# Editing a minibinder against D-alanyl-D-alanine carboxypeptidase

Target, D-alanyl-D-alanine carboxypeptidase (possibly a single domain): MPRFSARSLTKLETCHPVLRRLFKSVIEETDFSVICGHRGEKEQNEAFSTGHSKLKWPRSKHNISPSMAVDVVPYPIDWDDINRFKSLAEVVKRHWSDIPKAEKLGYELQWGGDWDGFKDYPHWELRSVR

Starting minibinder, 82 residues: QNPFLEYLEEKGDELTLKDVEEIFIEIAMKAKKKIAKSYLEDVKKYDREEVLEKLKEEISKAFENDPSFRKANAEMMKEVQQ

This is the structural model for those sequences.
């Protein structure tokens, strides 16, 4: 049965409770690594300068505390294997659908892989339902 | 001296292969370096202990051959040990 690494768990614990609950459920079914949770100003601007984020601080959902976004990647890690990101996304979406509506606390889940234009396959974020 | 390999030696069994891979990947990302395709193939062929030894070889090779990796490696080890 898959388990979080210490680093993955540390990053997940910086995220909103709804994201923590979701991905703690997902790990029981399929293995992945948590690459990013909350990013402070220095970390966010480094991510921008290296091209890992298109946003400067404080414009990212990762910059909110607790983080309203999390980046995950299927384990073993291969950044180029888009089909495995899609397979992980199917599992994440199913686990999300299994959470009772009241326990979603008024949020919807959005996957960066579903975005029009630039896709961000590791990225998941919460959006307020209004 | 490679501070990442020294860290792995000190931690021993406290770190799983997944722990080590995640640290390596963060260093590689900071250095803008891709994971070798040969390593990705080895993960499929060998057991976890053999893969860990091959990963240590990749870490050593990257450290010796890539100044950007050496810099990112030093920065990451400060972060991990805090």
């Amino acid at each position: 049965m898959p388990r979080f690494s210490a680093r993955s768990l540390t990053k997940l614990e910086t995220c909103h409770p709804v994201l923590r609950r979701l991905f703690k459920s997902v790990i029981e079914e399929t293995d992945f690594s948590v690459i990013c949770g909350h990013r402070g100003e220095k970390e966010q601007n480094e991510a921008f300068s290296t091209g890992h984020s298109k946003l400067k601080w404080p414009r990212s959902k990762h910059n909110i505390s607790p983080s309203m976004a999390v980046d995950v990647v299927p384990y073993p890690i291969d950044w180029d294997d888009i089909n495995r990101f899609k397979s992980l996304a199917e599992v994440v979406k199913r686990h999300w659908s299994d959470i009772p509506k009241a326990e979603k606390l008024g949020y919807e889940l959005q996957w960066g892989g579903d975005w029009d234009g630039f896709k961000d396959y590791p990225h998941w974020e919460l959006r307020s339902v209004r | 001296q490679n501070p990442f390999l020294e860290y792995l030696e000190e931690k021993g069994d406290e770190l799983t292969l997944k722990d080590v891979e995640e640290i390596f990947i963060e260093i590689a990302m900071k250095a803008k370096k891709k994971i070798a395709k040969s390593y990705l193939e080895d993960v499929k062929k060998y057991d976890r202990e053999e893969v860990l030894e091959k990963l240590k070889e990749e870490i050593s090779k990257a450290f010796e051959n890539d100044p950007s990796f050496r810099k990112a490696n030093a920065e990451m080890m400060k972060e991990v040990q805090q």

The site comprised the target's basic Arg7 and Lys11, a strand from Phe32 to Ile35, and a loop from Tyr75 to Asp80 with aromatic and acidic residues. The binder met it mainly through helices 2 and 3. All structures and binding outcomes here were computed, not measured.

## Step 1: K18Y

With K18Y, binding would probably be severely compromised. Binder Lys18 had formed a salt bridge with target Asp31 and hydrogen bonds to the backbone of target Arg3 and Phe32. The variant had no reliable pose, perhaps because tyrosine cannot replace that charged tip.

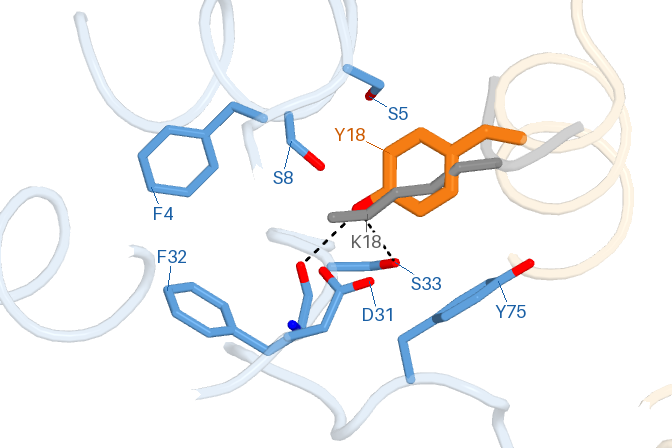
K18Y near target Asp31, Phe32 and Tyr75, with the old side chain gray, the new one orange and target residues blue. Throughout, dashed lines are the polar contacts of just the one model drawn; the discussion ignores those that don't recur across predictions.

## Step 2: E10K

The E10K edit largely spared predicted affinity and was not kept. In binder helix 1, neither glutamate nor lysine touched the target consistently, which may explain why reversing the charge mattered little.

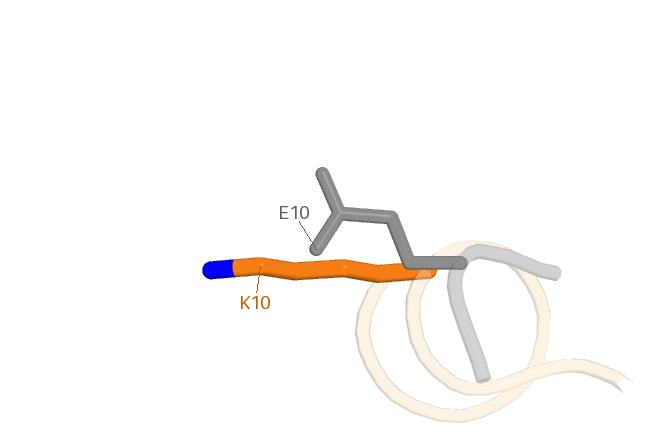
E10K, with no target residue close enough to draw.

## Step 3: E22H

E22H greatly helped predicted binding and became the running best. Binder Glu22 had hydrogen-bonded to target Ser5, Ser8 and Ser33. Histidine kept the Ser5 and Ser8 bonds, added one to the target's Val34 backbone, and packed against its Arg7, Ser8 and Ile35. The compact polar ring seemed to fit better, although binder Lys18 lost its packing on target Ser5.

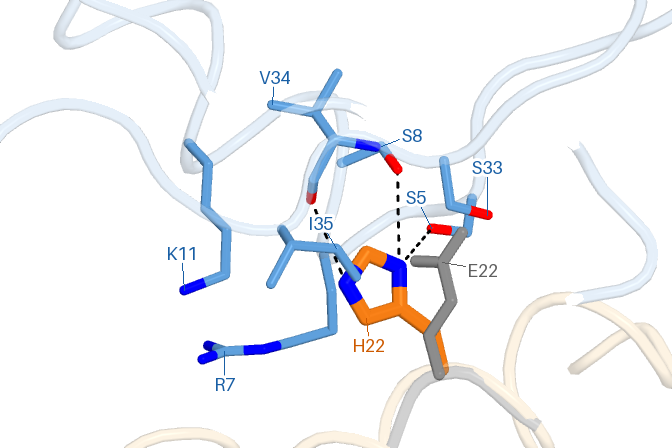
E22H among target Ser5, Arg7, Ser8, Ser33, Val34 and Ile35.

## Step 4: I35M

I35M would probably leave binding about unchanged, and was set aside. Binder Ile35, in helix 3, had only grazed target Ile77, and methionine made no lasting contact, so little was apparently at stake.

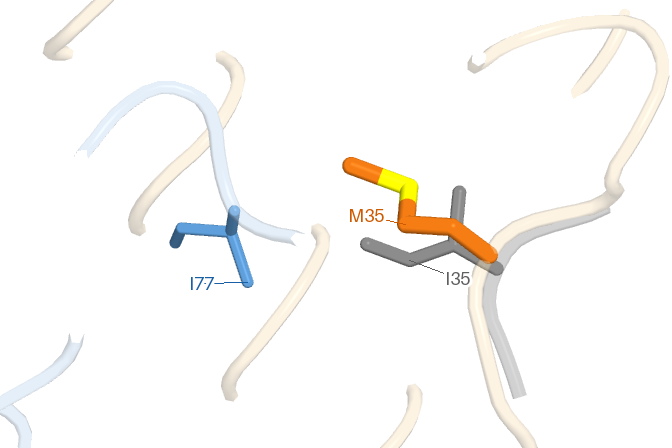
I35M near target Ile77.

## Step 5: E26R

The E26R edit sharply reduced predicted affinity. Binder Glu26, in helix 2, had formed salt bridges with target Arg7 and Lys11. Arginine gave no convincing pose, plausibly because it set positive charge against positive charge.

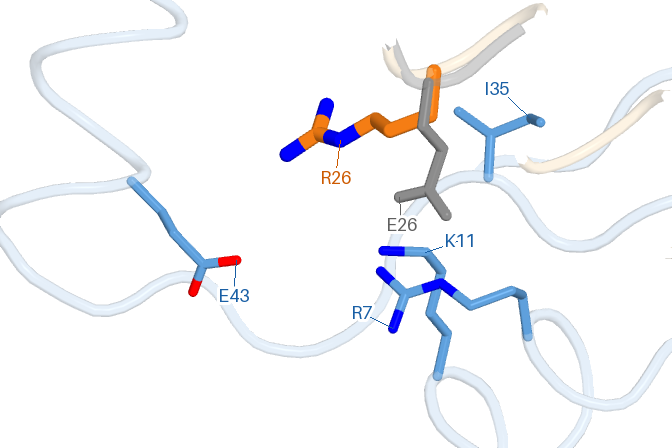
E26R laid onto the earlier pose, near target Arg7 and Lys11.

## Step 6: L40E

L40E hurt predicted binding. In binder helix 3, Leu40 had packed against target Asp78; glutamate lay against target Pro76 instead, and binder His22 lost contact with target Ile35. A carboxylate may be unwelcome beside this already acidic loop.

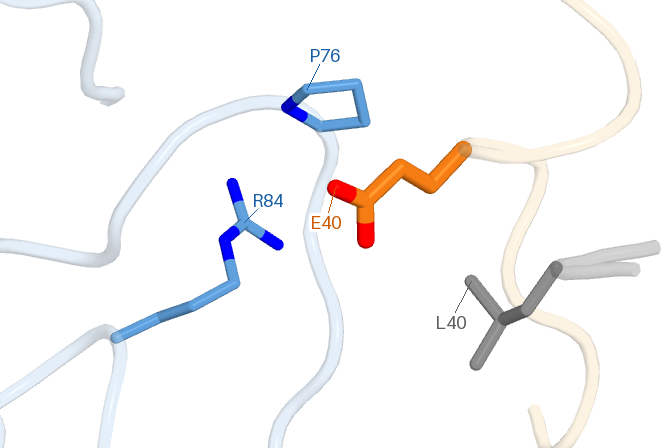
L40E near target Pro76 and Arg84, with the old binder laid onto the new pose.

## Step 7: K32D

With K32D, binding would probably improve, and the edit joined E22H in the running best. Binder Lys32, in a loop, had rested on target Thr50, whereas aspartate had no persistent contact.

Elsewhere, binder Lys44 gained a salt bridge to target Asp78, binder Arg48 a hydrogen bond to target Tyr75, and binder Leu40 packing on target Ile77. Binder His22 and Met29 left target Ile35, and binder Ile25 left target Ile77. The benefit therefore seemed indirect, arising from a shift in how the binder sat.

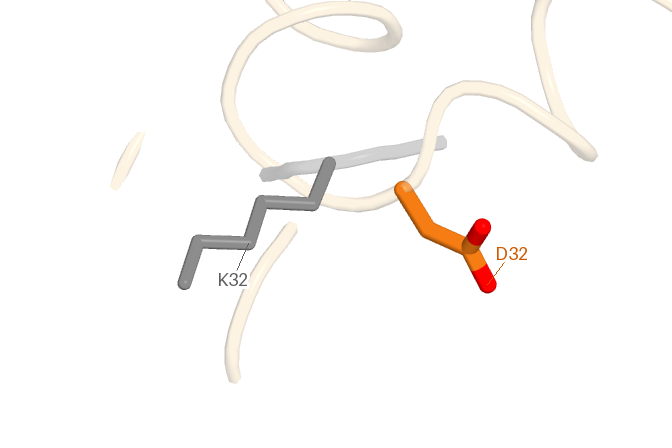
K32D, with the old binder laid onto the new pose and no target residue close enough to draw.

## Step 8: E26Y

The E26Y edit cut predicted affinity steeply, leaving no dependable pose. Bulky, neutral tyrosine could not reproduce binder Glu26's salt bridges to target Arg7 and Lys11, suggesting that avoiding repulsion was not enough here.

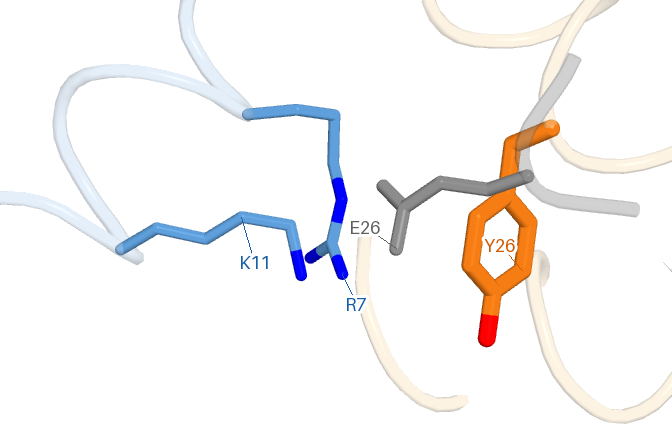
E26Y laid onto the earlier pose, near target Arg7 and Lys11.

## Step 9: H22K

H22K badly hurt predicted binding, and the variant could not be placed with confidence. Binder His22 had sat against target Arg7 while hydrogen-bonding to target Ser5, Ser8 and the Val34 backbone. Lysine was probably too long for that space, and its charge ill-suited to a neighboring arginine.

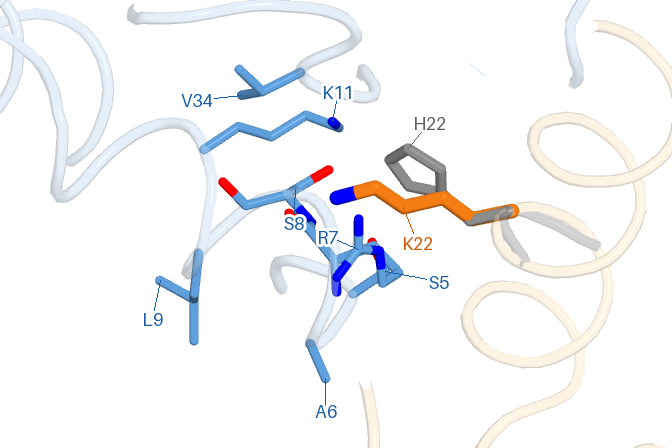
H22K laid onto the earlier pose, among target Ser5, Arg7, Ser8, Lys11 and Val34.

## Step 10: H22D

With H22D, binding would probably stay about the same, so histidine remained. Aspartate hydrogen-bonded to target Ser5, Ser8 and Ser33 and packed on Ser5, apparently offsetting the lost Arg7 and Val34 contacts. Since an acid could match histidine, glutamate's earlier disadvantage may have come from length more than charge.

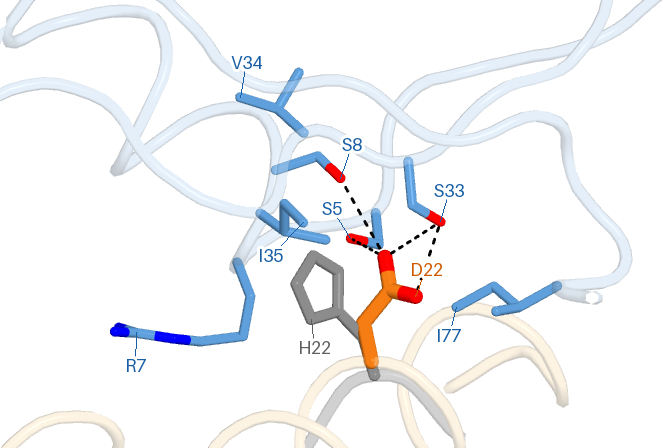
H22D near target Ser5, Arg7, Ser8 and Ser33.

## Step 11: E21F

The E21F edit lowered predicted affinity. In binder helix 2, Glu21 had both packed on and hydrogen-bonded to target Tyr75; phenylalanine kept only the packing. Binder Ile25, Met29 and Lys34 gained packing, but binder Ile23 and Leu40 lost some, and the salt bridge from binder Lys44 to target Asp78 disappeared. The added packing apparently did not repay the polar losses.

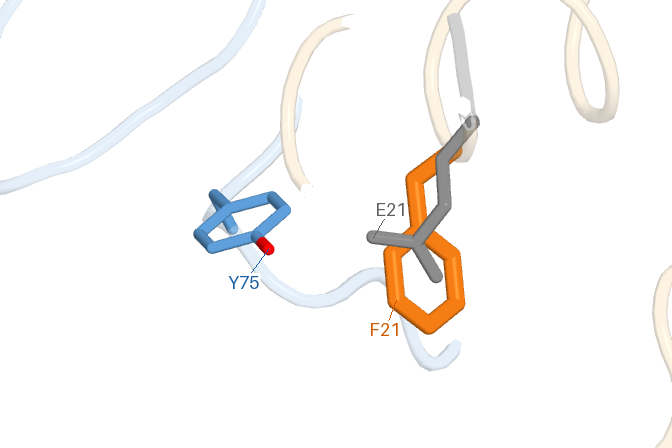
E21F beside target Tyr75.

## Step 12: V80I

V80I was roughly neutral for predicted binding and was not adopted. In binder helix 5, isoleucine packed on target Arg7, which valine had merely brushed. Binder Met76 lost its own packing there, so one contact seemed to replace another.

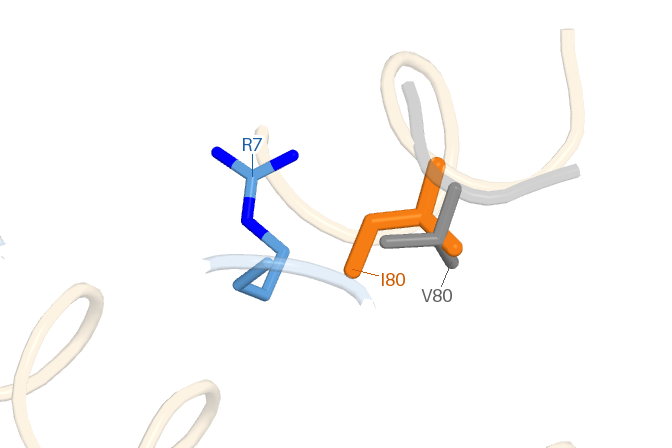
V80I beside target Arg7.

## Step 13: D19V

With D19V, binding would probably be far weaker. Binder Asp19, in helix 2, had packed on target Ser5 and hydrogen-bonded to the backbone of target Ala6. Valine's side chain cannot make that bond and suits helices poorly; either could explain why no credible pose emerged.

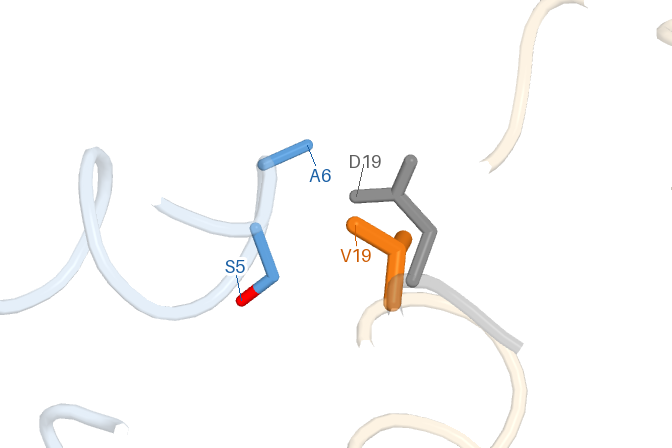
D19V laid onto the earlier pose, near target Ser5 and Ala6.

## Step 14: E26D

The E26D edit left predicted affinity much as it was, and glutamate stayed. The shorter acid preserved the salt bridges to target Arg7 and Lys11, while binder His22 shifted some contacts from target Ser8 and Val34 toward Ser5 and Ser33. Charge seemed to matter more than reach at position 26.

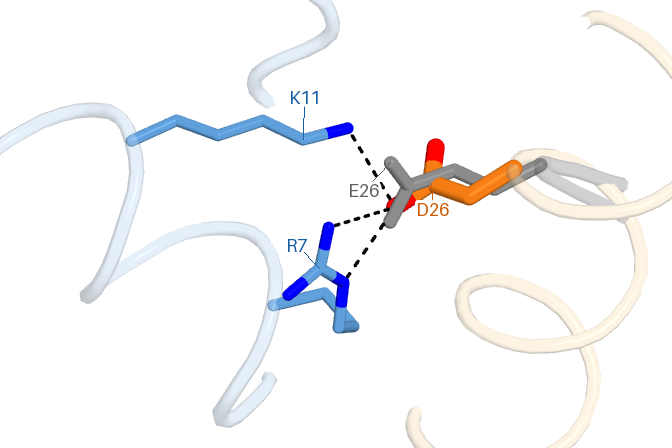
E26D beside target Arg7 and Lys11.

## Step 15: R48L

R48L hurt predicted binding severely. From binder helix 4, Arg48 had hydrogen-bonded to target Tyr75 and packed on target Pro76. Leucine, shorter and nonpolar, held no regular contact, which likely removed an anchor on this loop.

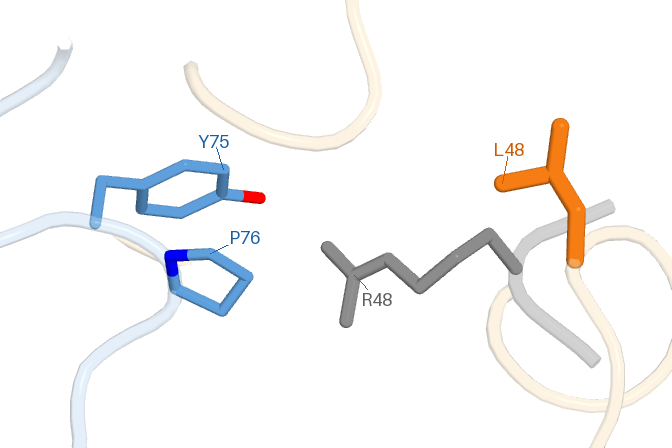
R48L near target Tyr75 and Pro76.

## Step 16: E26K

With E26K, binding would probably be heavily impaired. Like arginine, lysine replaced binder Glu26's attraction to target Arg7 and Lys11 with likely repulsion, and no trustworthy pose resulted.

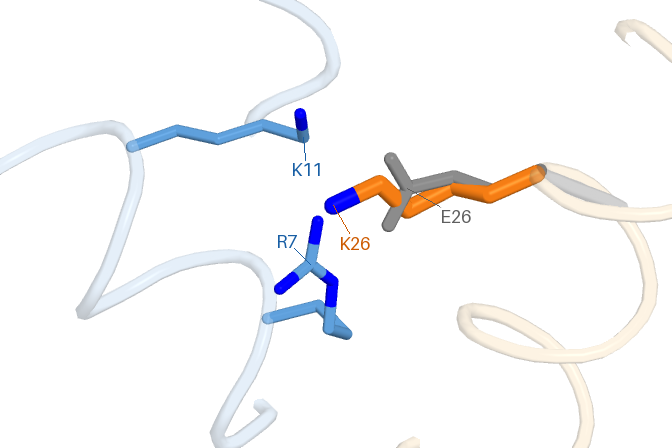
E26K laid onto the earlier pose, near target Arg7 and Lys11.

## The resulting design

The overall best was E22H+K32D, with a confidently modelled interface and far better predicted binding than the start.

Final sequence: QNPFLEYLEEKGDELTLKDVEHIFIEIAMKADKKIAKSYLEDVKKYDREEVLEKLKEEISKAFENDPSFRKANAEMMKEVQQ

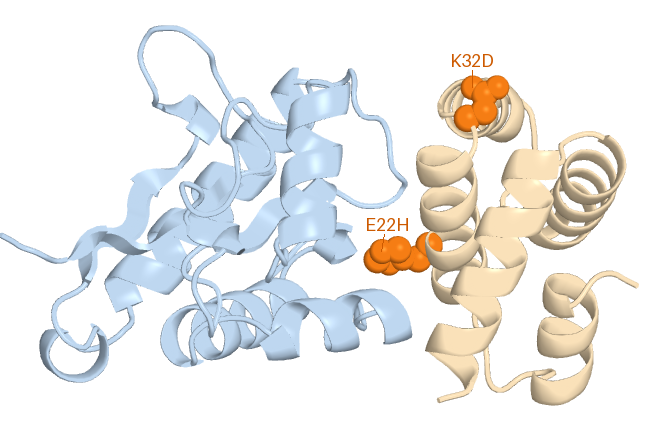
The final complex, with the target pale blue, the binder pale orange and the side chains changed by E22H+K32D as orange spheres.

## What this target wants

The predictions favor a polar helix 2 at the heart of the binder's interface. They support lysine at 18 for target Asp31 and nearby backbone, aspartate at 19 for the target's Ala6 backbone, and glutamate at 21 for target Tyr75. Position 22 does best with a compact hydrogen-bonding residue, histidine or aspartate, among the target's serines. Position 26 calls for an acid of either length facing target Arg7 and Lys11.

Along the target's Tyr75 to Asp80 loop, the models favor binder Leu40 for packing and binder Arg48 for reaching Tyr75. Binder Lys44 pairs with target Asp78, though it was never edited. Aspartate is preferred to lysine at binder position 32, apparently indirectly, while the edits at 10, 35 and 80 made little difference.

The predictions argue against positive charge at binder positions 22 and 26, an acid at 40, and aromatic or aliphatic replacements for the polar side chains at 18, 19, 21, 26 and 48.